# Fitting a nanobody to a VOC domain

A tyrosine on one strand of the target, a VOC domain-containing protein from a Marinimicrobia bacterium, offered a binder both a ring to lean on and a hydroxyl to hydrogen-bond. The binder was a nanobody. All structures and binding changes below were predicted by a computational model, and none was observed.

Target sequence: MKAPFRKSNHAAVLARDLTAARDFYETVMELELLDSSDEQLVFKTGDSFFYVVHDPDRTGTVLEFSVNDLDAAKDRLLNKGCRIIKWEGKGKDCYLQDPFGMIFNLWEENTEK

Starting nanobody: QVQLQESGGGLVQPGGSLRLSCAASGSNFRNLVMGWYRQDPGKGRELVALISSDGSTIYAGSVKGRFTISRDNAKNTVYLEMSSLKPEDTAVYYCNARFYRFGKDNPDFWGQGTQVTVSS

This is the structural model for those sequences.
Amino acid sequence: MKAPFRKSNHAAVLARDLTAARDFYETVMELELLDSSDEQLVFKTGDSFFYVVHDPDRTGTVLEFSVNDLDAAKDRLLNKGCRIIKWEGKGKDCYLQDPFGMIFNLWEENTEK
Amino acid sequence: QVQLQESGGGLVQPGGSLRLSCAASGSNFRNLVMGWYRQDPGKGRELVALISSDGSTIYAGSVKGRFTISRDNAKNTVYLEMSSLKPEDTAVYYCNARFYRFGKDNPDFWGQGTQVTVSS
Repeated sequence: MKAPFRKSNHAAVLARDLTAARDFYETVMELELLDSSDEQLVFKTGDSFFYVVHDPDRTGTVLEFSVNDLDAAKDRLLNKGCRIIKWEGKGKDCYLQDPFGMIFNLWEENTEK
Repeated sequence: QVQLQESGGGLVQPGGSLRLSCAASGSNFRNLVMGWYRQDPGKGRELVALISSDGSTIYAGSVKGRFTISRDNAKNTVYLEMSSLKPEDTAVYYCNARFYRFGKDNPDFWGQGTQVTVSS
């Protein structure tokens, strides 16, 4: 493959209750809050960003990789034992699970940019 | 894509007040984290105040209690009310907007700056 998967400096936790999550991460773990909305919380964690994303149906951690061609990467991953967790299409949430249990979001990043 | 235009800078006596405004155009304003930074010549920009998309605020220690950041989502505008101004507040003040989204770069956007001068 000439277009490798690249690990982003984002990670997320999915949570149903952002108010409770804010209390935990900001007050108990003392993470630096950068943004808060009805849809997400954002914390600065060193040179990376830690998100808490509202999800009414799911919890858990989501890592992230970027690729040059989302559809090609999807097909390759499915053929090698990944499964779709959530797939809303380019520019939206595209979550897979690898054969070892890692859940990750996949983004198409244009390197010509 | 977000474009920012500052206004309200000027010359003021120590102890005086100014109100800076930053009008935003383009992307969905209510989802942006807005901020004010200031810069002395030959130095980097330093944070003055931030206001999150839900209205929560953060201030630099040197301005806490004297400056107030606010936003009006209907007018796509962020404000900095500056009171009890001191000569050390003299700087170019820049408006900043940043969009945070899981799965995307976190680009920031800058205005051209507005000069605030505090002198007797």

Numbering ran sequentially along each chain, without an antibody scheme. Every swap was made in the running best, initially the starting nanobody.

## 1. p.Ser56Asp and p.Tyr100Pro

In the binder's CDR2 loop, Ser56 grazed target Arg22. In CDR3, Tyr100 lay against target Leu34, Val42 and Phe49, its backbone hydrogen-bonded to Gln40. Predicted affinity fell sharply, and no reliable pose emerged. Proline may have stripped a hydrophobic patch of its cover and distorted the loop.

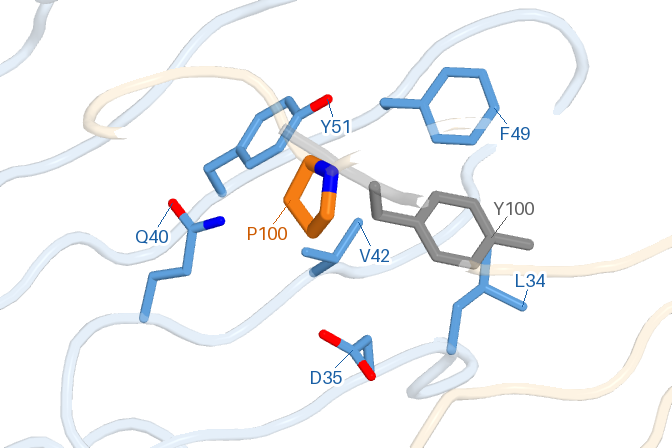
Binder p.Tyr100Pro, old side chain gray and new orange, with target residues including Leu34, Val42 and Phe49 in blue. Only one of the repeated predictions is pictured each time, with dashes for its possible hydrogen bonds; the text counts only contacts that most of the models share.

## 2. p.Ser52Pro and p.Phe102Asp

Ser52 of CDR2 rested on target Asp35, while Phe102 of CDR3 nestled among target His10, Ala11, Ala12, Tyr51, Val62, Glu64, Tyr95 and Asn105. The mutant was far less likely to bind, by the model, and could not be placed confidently. Burying a carboxylate beside Glu64 was probably costly, though proline could also have bent CDR2.

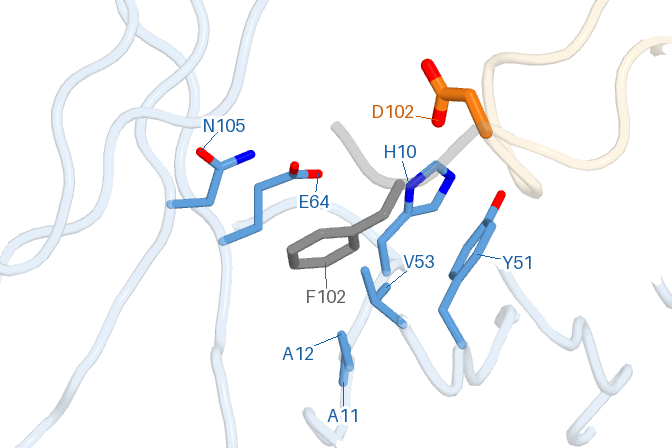
Binder p.Phe102Asp, overlaid on the earlier pose, near target His10, Tyr51 and Glu64.

## 3. p.Ser53Asp and p.Ser56Ala

In CDR2, Ser53 hydrogen-bonded to target Asp35 and the Ser36 backbone, and Ser56 brushed target Arg22. The pair was computed to be strongly unfavorable, leaving the pose uncertain. Repulsion between the new aspartate and target Asp35 was a plausible cause.

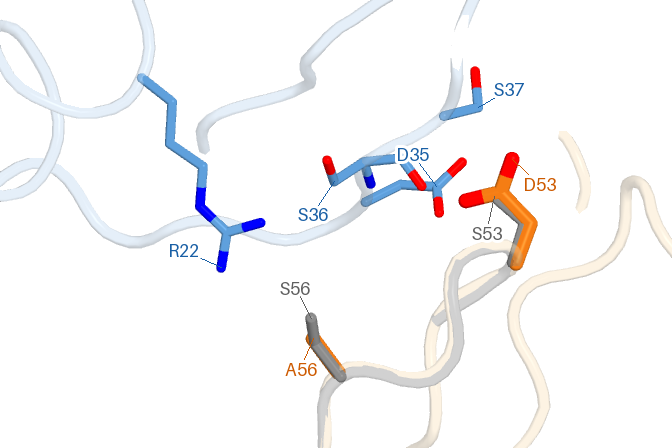
Binder p.Ser53Asp and p.Ser56Ala, overlaid on the earlier pose, near target Arg22, Asp35 and Ser36.

## 4. p.Asp54Ser and p.Arg101Ile

Asp54 of CDR2 held target Ser36 through backbone and side-chain hydrogen bonds, and the backbone of CDR3's Arg101 bonded to target Tyr51. Predicted affinity was much lower, with no dependable pose. Serine may have fallen short, or branched isoleucine may have strained CDR3.

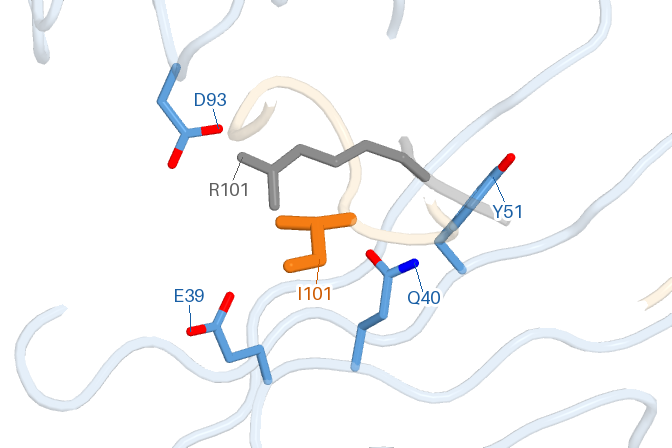
Binder p.Arg101Ile near target Gln40, Tyr51 and Asp93.

## 5. p.Ile58Val and p.Gly103Tyr

Ile58 of CDR2 skimmed target Leu33, while the backbone of CDR3's Gly103 hydrogen-bonded to target His10, Glu64 and Trp107. Predicted affinity fell steeply. No pose was trustworthy, but so close a backbone approach probably left little room for a ring.

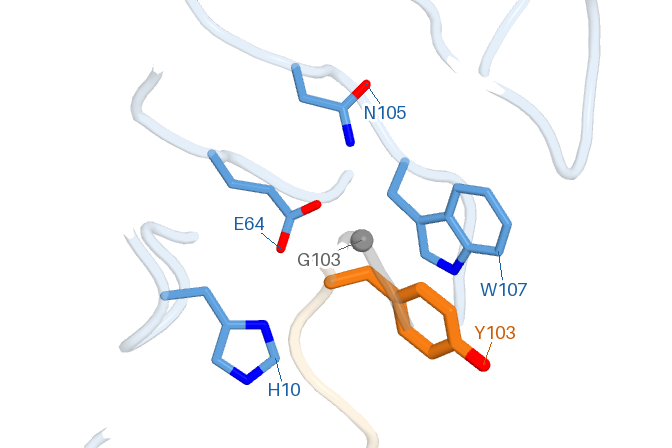
Binder p.Gly103Tyr near target His10, Glu64 and Trp107.

## 6. p.Tyr100Trp and p.Arg101Pro

Binder Tyr100 covered the target's Leu34 patch, and the neighboring Arg101 backbone bonded to target Tyr51. By the model, this mutant was much less likely to bind and had no settled placement. Tryptophan's bulk or proline's rigid backbone, which lacks an amide hydrogen, could have been responsible.

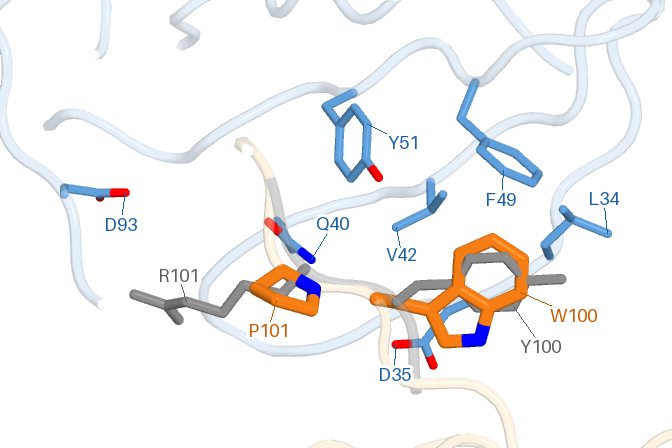
Binder p.Tyr100Trp and p.Arg101Pro near target Leu34, Phe49 and Tyr51.

## 7. p.Ser53Thr and p.Lys104Gly

Binder Ser53 bonded to target Asp35 and Ser36, whereas Lys104 of CDR3 hardly reached target His10 and Trp107. Predicted affinity rose, and this mutant became the running best. Thr53 kept serine's hydrogen bonds and added packing against Asp35, while the Gly104 backbone bonded to His10. The extra methyl, the more pliable turn or both may have helped.

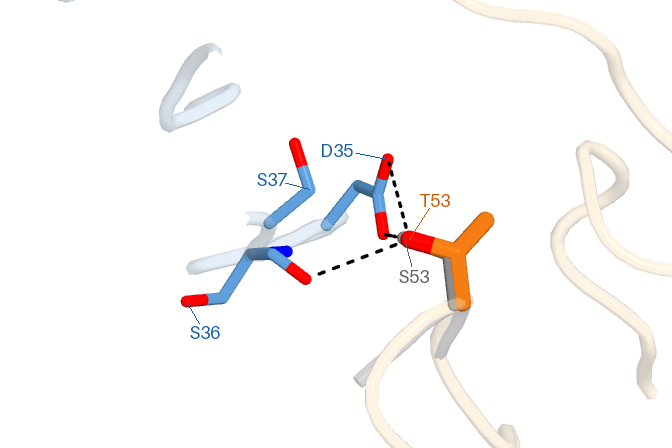
Binder p.Ser53Thr near target Asp35, Ser36 and Ser37.

## 8. p.Thr53Ser and p.Asp105Ser

Binder Thr53 pressed against target Asp35, and Asp105 of CDR3 sat near the like-charged target Glu109. The swaps were computed to be unfavorable. Ser53 kept the hydrogen bonds but lost the packing, and Ser105 only grazed target Trp107. Any relief of repulsion was apparently outweighed, perhaps by losing the methyl.

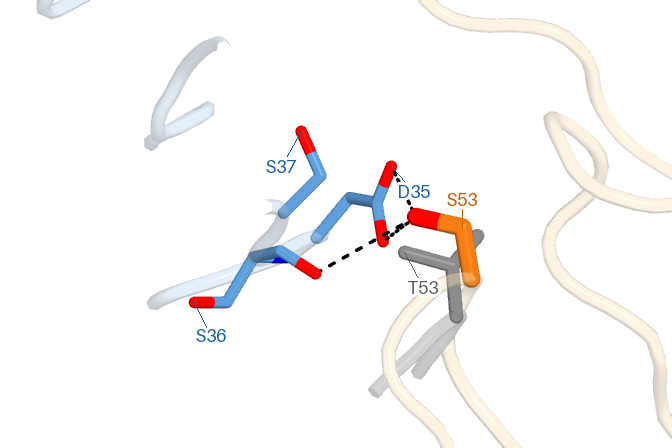
Binder p.Thr53Ser near target Asp35, Ser36 and Ser37.

## 9. p.Thr53Gln and p.Gly104Lys

Binder Thr53 engaged target Asp35 and Ser36, and binder Gly104 bonded to target His10. Predicted affinity was far lower, and the pose was unresolved. Since the starting design had accommodated Lys104, suspicion fell on glutamine, which may have overreached the hydroxyl's partners.

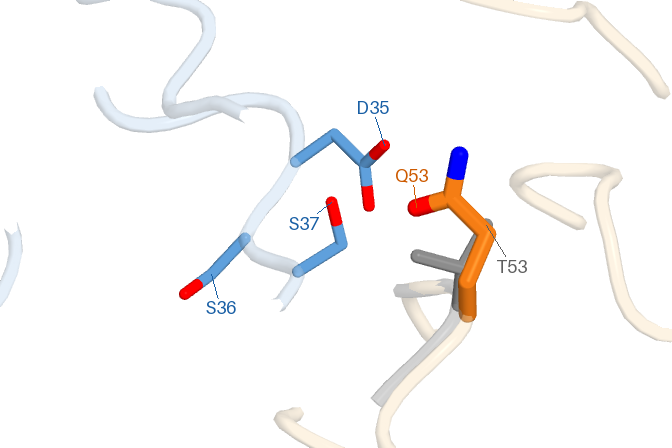
Binder p.Thr53Gln, overlaid on the earlier pose, near target Asp35 and Ser36.

## 10. p.Ser52Asn and p.Gly104Pro

Binder Ser52 touched target Asp35, and the binder's Gly104 backbone bonded to target His10. Binding became far less likely, by the model, which found no convincing pose. Proline may have forced an unsuitable turn, or asparagine may have crowded Asp35.

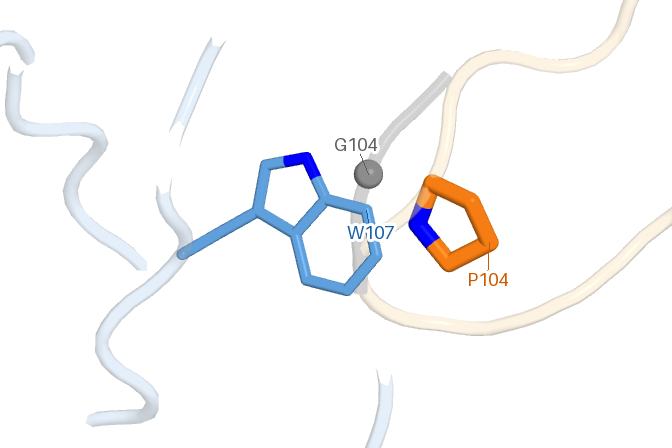
Binder p.Gly104Pro near target Trp107.

## 11. p.Tyr100Val and p.Phe102Tyr

Binder Tyr100 covered target Leu34, Val42 and Phe49, while binder Phe102 filled the pocket lined by target Ala12, Val53 and Val62. This pair was computed to be highly unfavorable, with no secure pose. Valine probably covered too little, and the pocket may have lacked room for a hydroxyl.

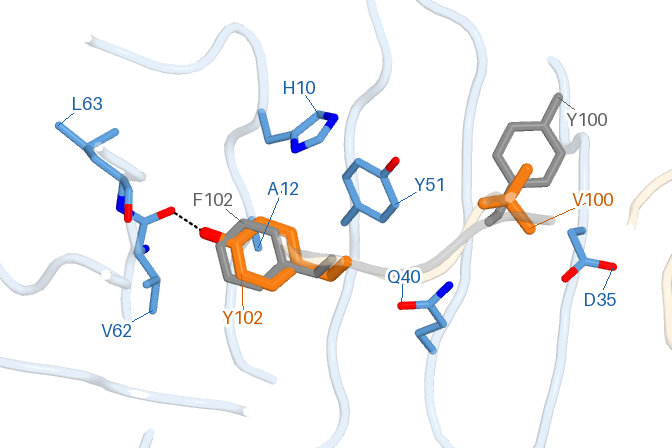
Binder p.Phe102Tyr and p.Tyr100Val near target His10, Ala12, Tyr51 and Val62.

## 12. p.Leu50Val and p.Gly104Trp

Leu50 of CDR2 lightly touched target Leu34, and binder Gly104 bonded to target His10. Predicted affinity fell. Val50 made no lasting contact, Trp104 leaned on target Gly91 instead of bonding to His10, and binder Asp105 met target Trp107. The new packing apparently failed to repay the losses.

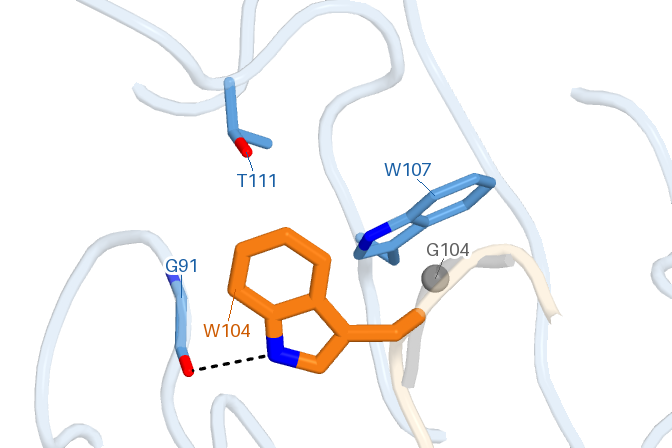
Binder p.Gly104Trp near target Gly91, Trp107 and Thr111.

## 13. p.Thr53Asn and p.Asn106Trp

Binder Thr53 bonded to target Asp35 and Ser36, and Asn106 of CDR3 to target His10 and Tyr51. A large fall in predicted affinity followed, without a credible pose. Asparagine may have fitted threonine's place poorly, or tryptophan may have been too large.

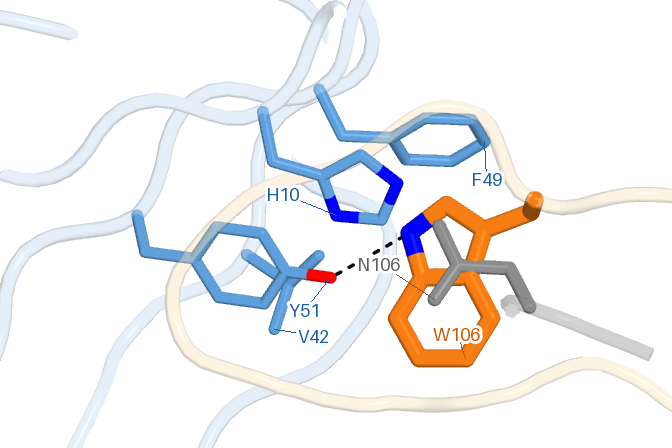
Binder p.Asn106Trp near target His10, Phe49 and Tyr51.

## 14. p.Ser52Gly and p.Thr53Arg

Binder Ser52 and Thr53 both lay against target Asp35. Predicted affinity was essentially unchanged, so the running best stood. Arg53 formed a salt bridge with Asp35, Gly52 made only glancing contact, and binder Val33 and Leu50 settled onto target Leu34. However, hydrogen bonds from binder Asp54 to target Ser36 and from binder Arg101 to target Tyr51 vanished, so gains and losses seemingly cancelled.

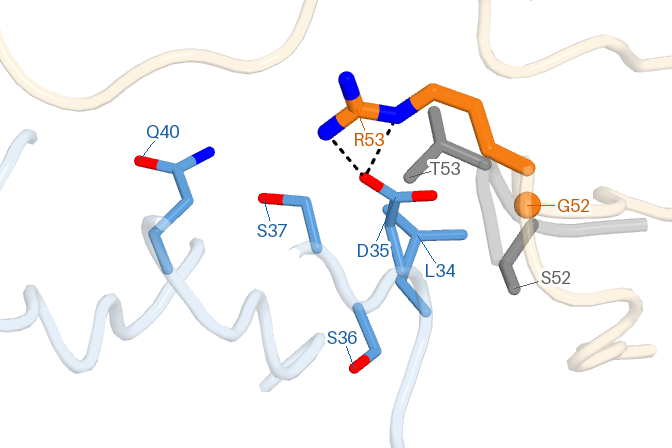
Binder p.Thr53Arg and p.Ser52Gly near target Leu34, Asp35 and Ser36.

## 15. p.Ser56Thr and p.Asn106Phe

Binder Ser56 just reached target Arg22, and binder Asn106 hydrogen-bonded to target His10 and Tyr51. The pair was computed to be favorable and joined the running best. Thr56 hydrogen-bonded to Arg22, while Phe106 had no persistent target contact. Binder Leu50, Arg98 and Tyr100 gained packing against target Leu34, Phe49 and Tyr51, respectively. Phenylalanine may have helped indirectly by shaping CDR3, but its effect was not isolated.

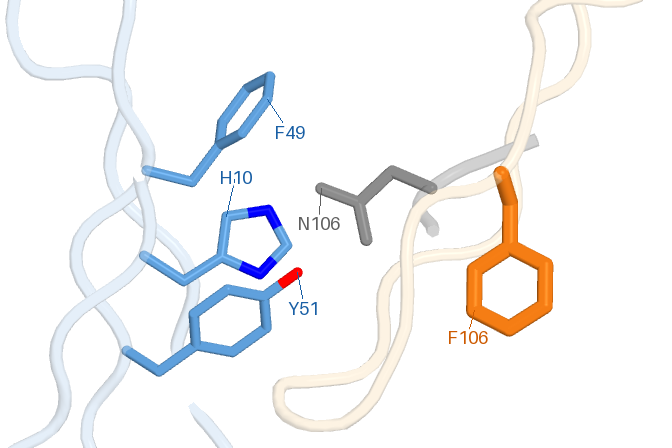
Binder p.Asn106Phe near target His10, Phe49 and Tyr51.

## 16. p.Arg98Val and p.Phe106Asn

In CDR3, Arg98 rested on target Phe49, and Phe106 had no regular target partner. Predicted affinity held about level, and neither swap was kept. Asn106 regained its bond to target Tyr51, perhaps offsetting the contacts lost between binder positions 98, 100 and 101 and target Phe49, Tyr51 and Gly91, respectively.

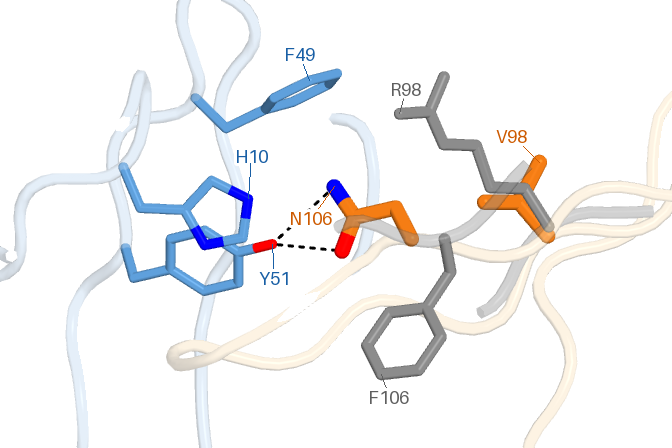
Binder p.Phe106Asn and p.Arg98Val near target His10, Phe49 and Tyr51.

## 17. p.Phe106Asn and p.Pro107Glu

Neither Phe106 nor Pro107 of CDR3 touched the target consistently. The mutant was less likely to bind, by the model. Asn106 bonded to target Tyr51, Glu107 found no steady partner, and binder Arg101 and Asp105 picked up target His10 and Trp107, respectively. Yet the packing gained in mutant 15 disappeared, suggesting that the replaced residues had supported the loop's shape.

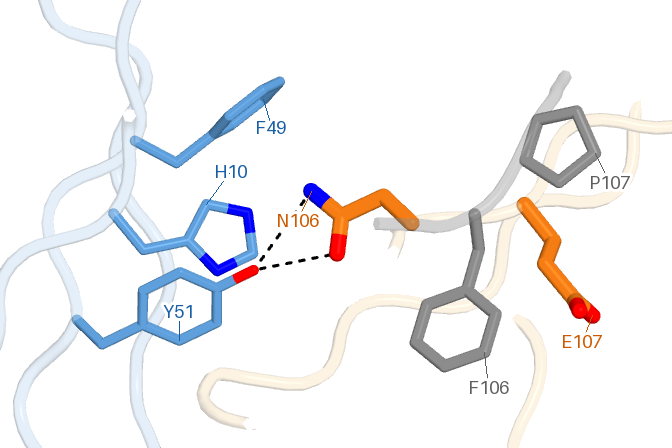
Binder p.Phe106Asn and p.Pro107Glu near target His10, Phe49 and Tyr51.

## What the predictions favored

The overall best was mutant 15, carrying p.Ser53Thr, p.Ser56Thr, p.Lys104Gly and p.Asn106Phe. Its predicted affinity was far higher than the starting nanobody's, although its interface was modelled with only moderate confidence.

Final nanobody: QVQLQESGGGLVQPGGSLRLSCAASGSNFRNLVMGWYRQDPGKGRELVALISTDGTTIYAGSVKGRFTISRDNAKNTVYLEMSSLKPEDTAVYYCNARFYRFGGDFPDFWGQGTQVTVSS

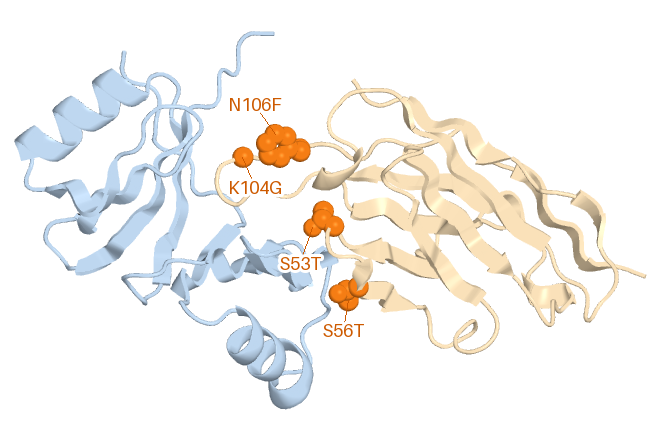
The final complex, target pale blue and binder pale orange, with side chains that differ from the start as orange spheres.

Because swaps came in pairs, preferences at single positions remained inferences. In CDR3, the predictions favored tyrosine at 100 over the target's Leu34, Val42 and Phe49, and phenylalanine at 102 in the pocket by target His10 and Tyr51. They also favored keeping Arg101, which in the final model formed a salt bridge with target Asp93, along with glycines at 103 and 104 and, more tentatively, Phe106 and Pro107 as loop supports.

In CDR2, they favored compact polar side chains: Ser52, Thr53 and Asp54 along target Asp35 and Ser36, and Thr56 facing target Arg22. Arginine at 53, paired with glycine at 52, merely broke even. The predictions argued against new prolines at contact positions, an acid or amide at 53, added polarity at 102, and large rings in place of the CDR3 glycines.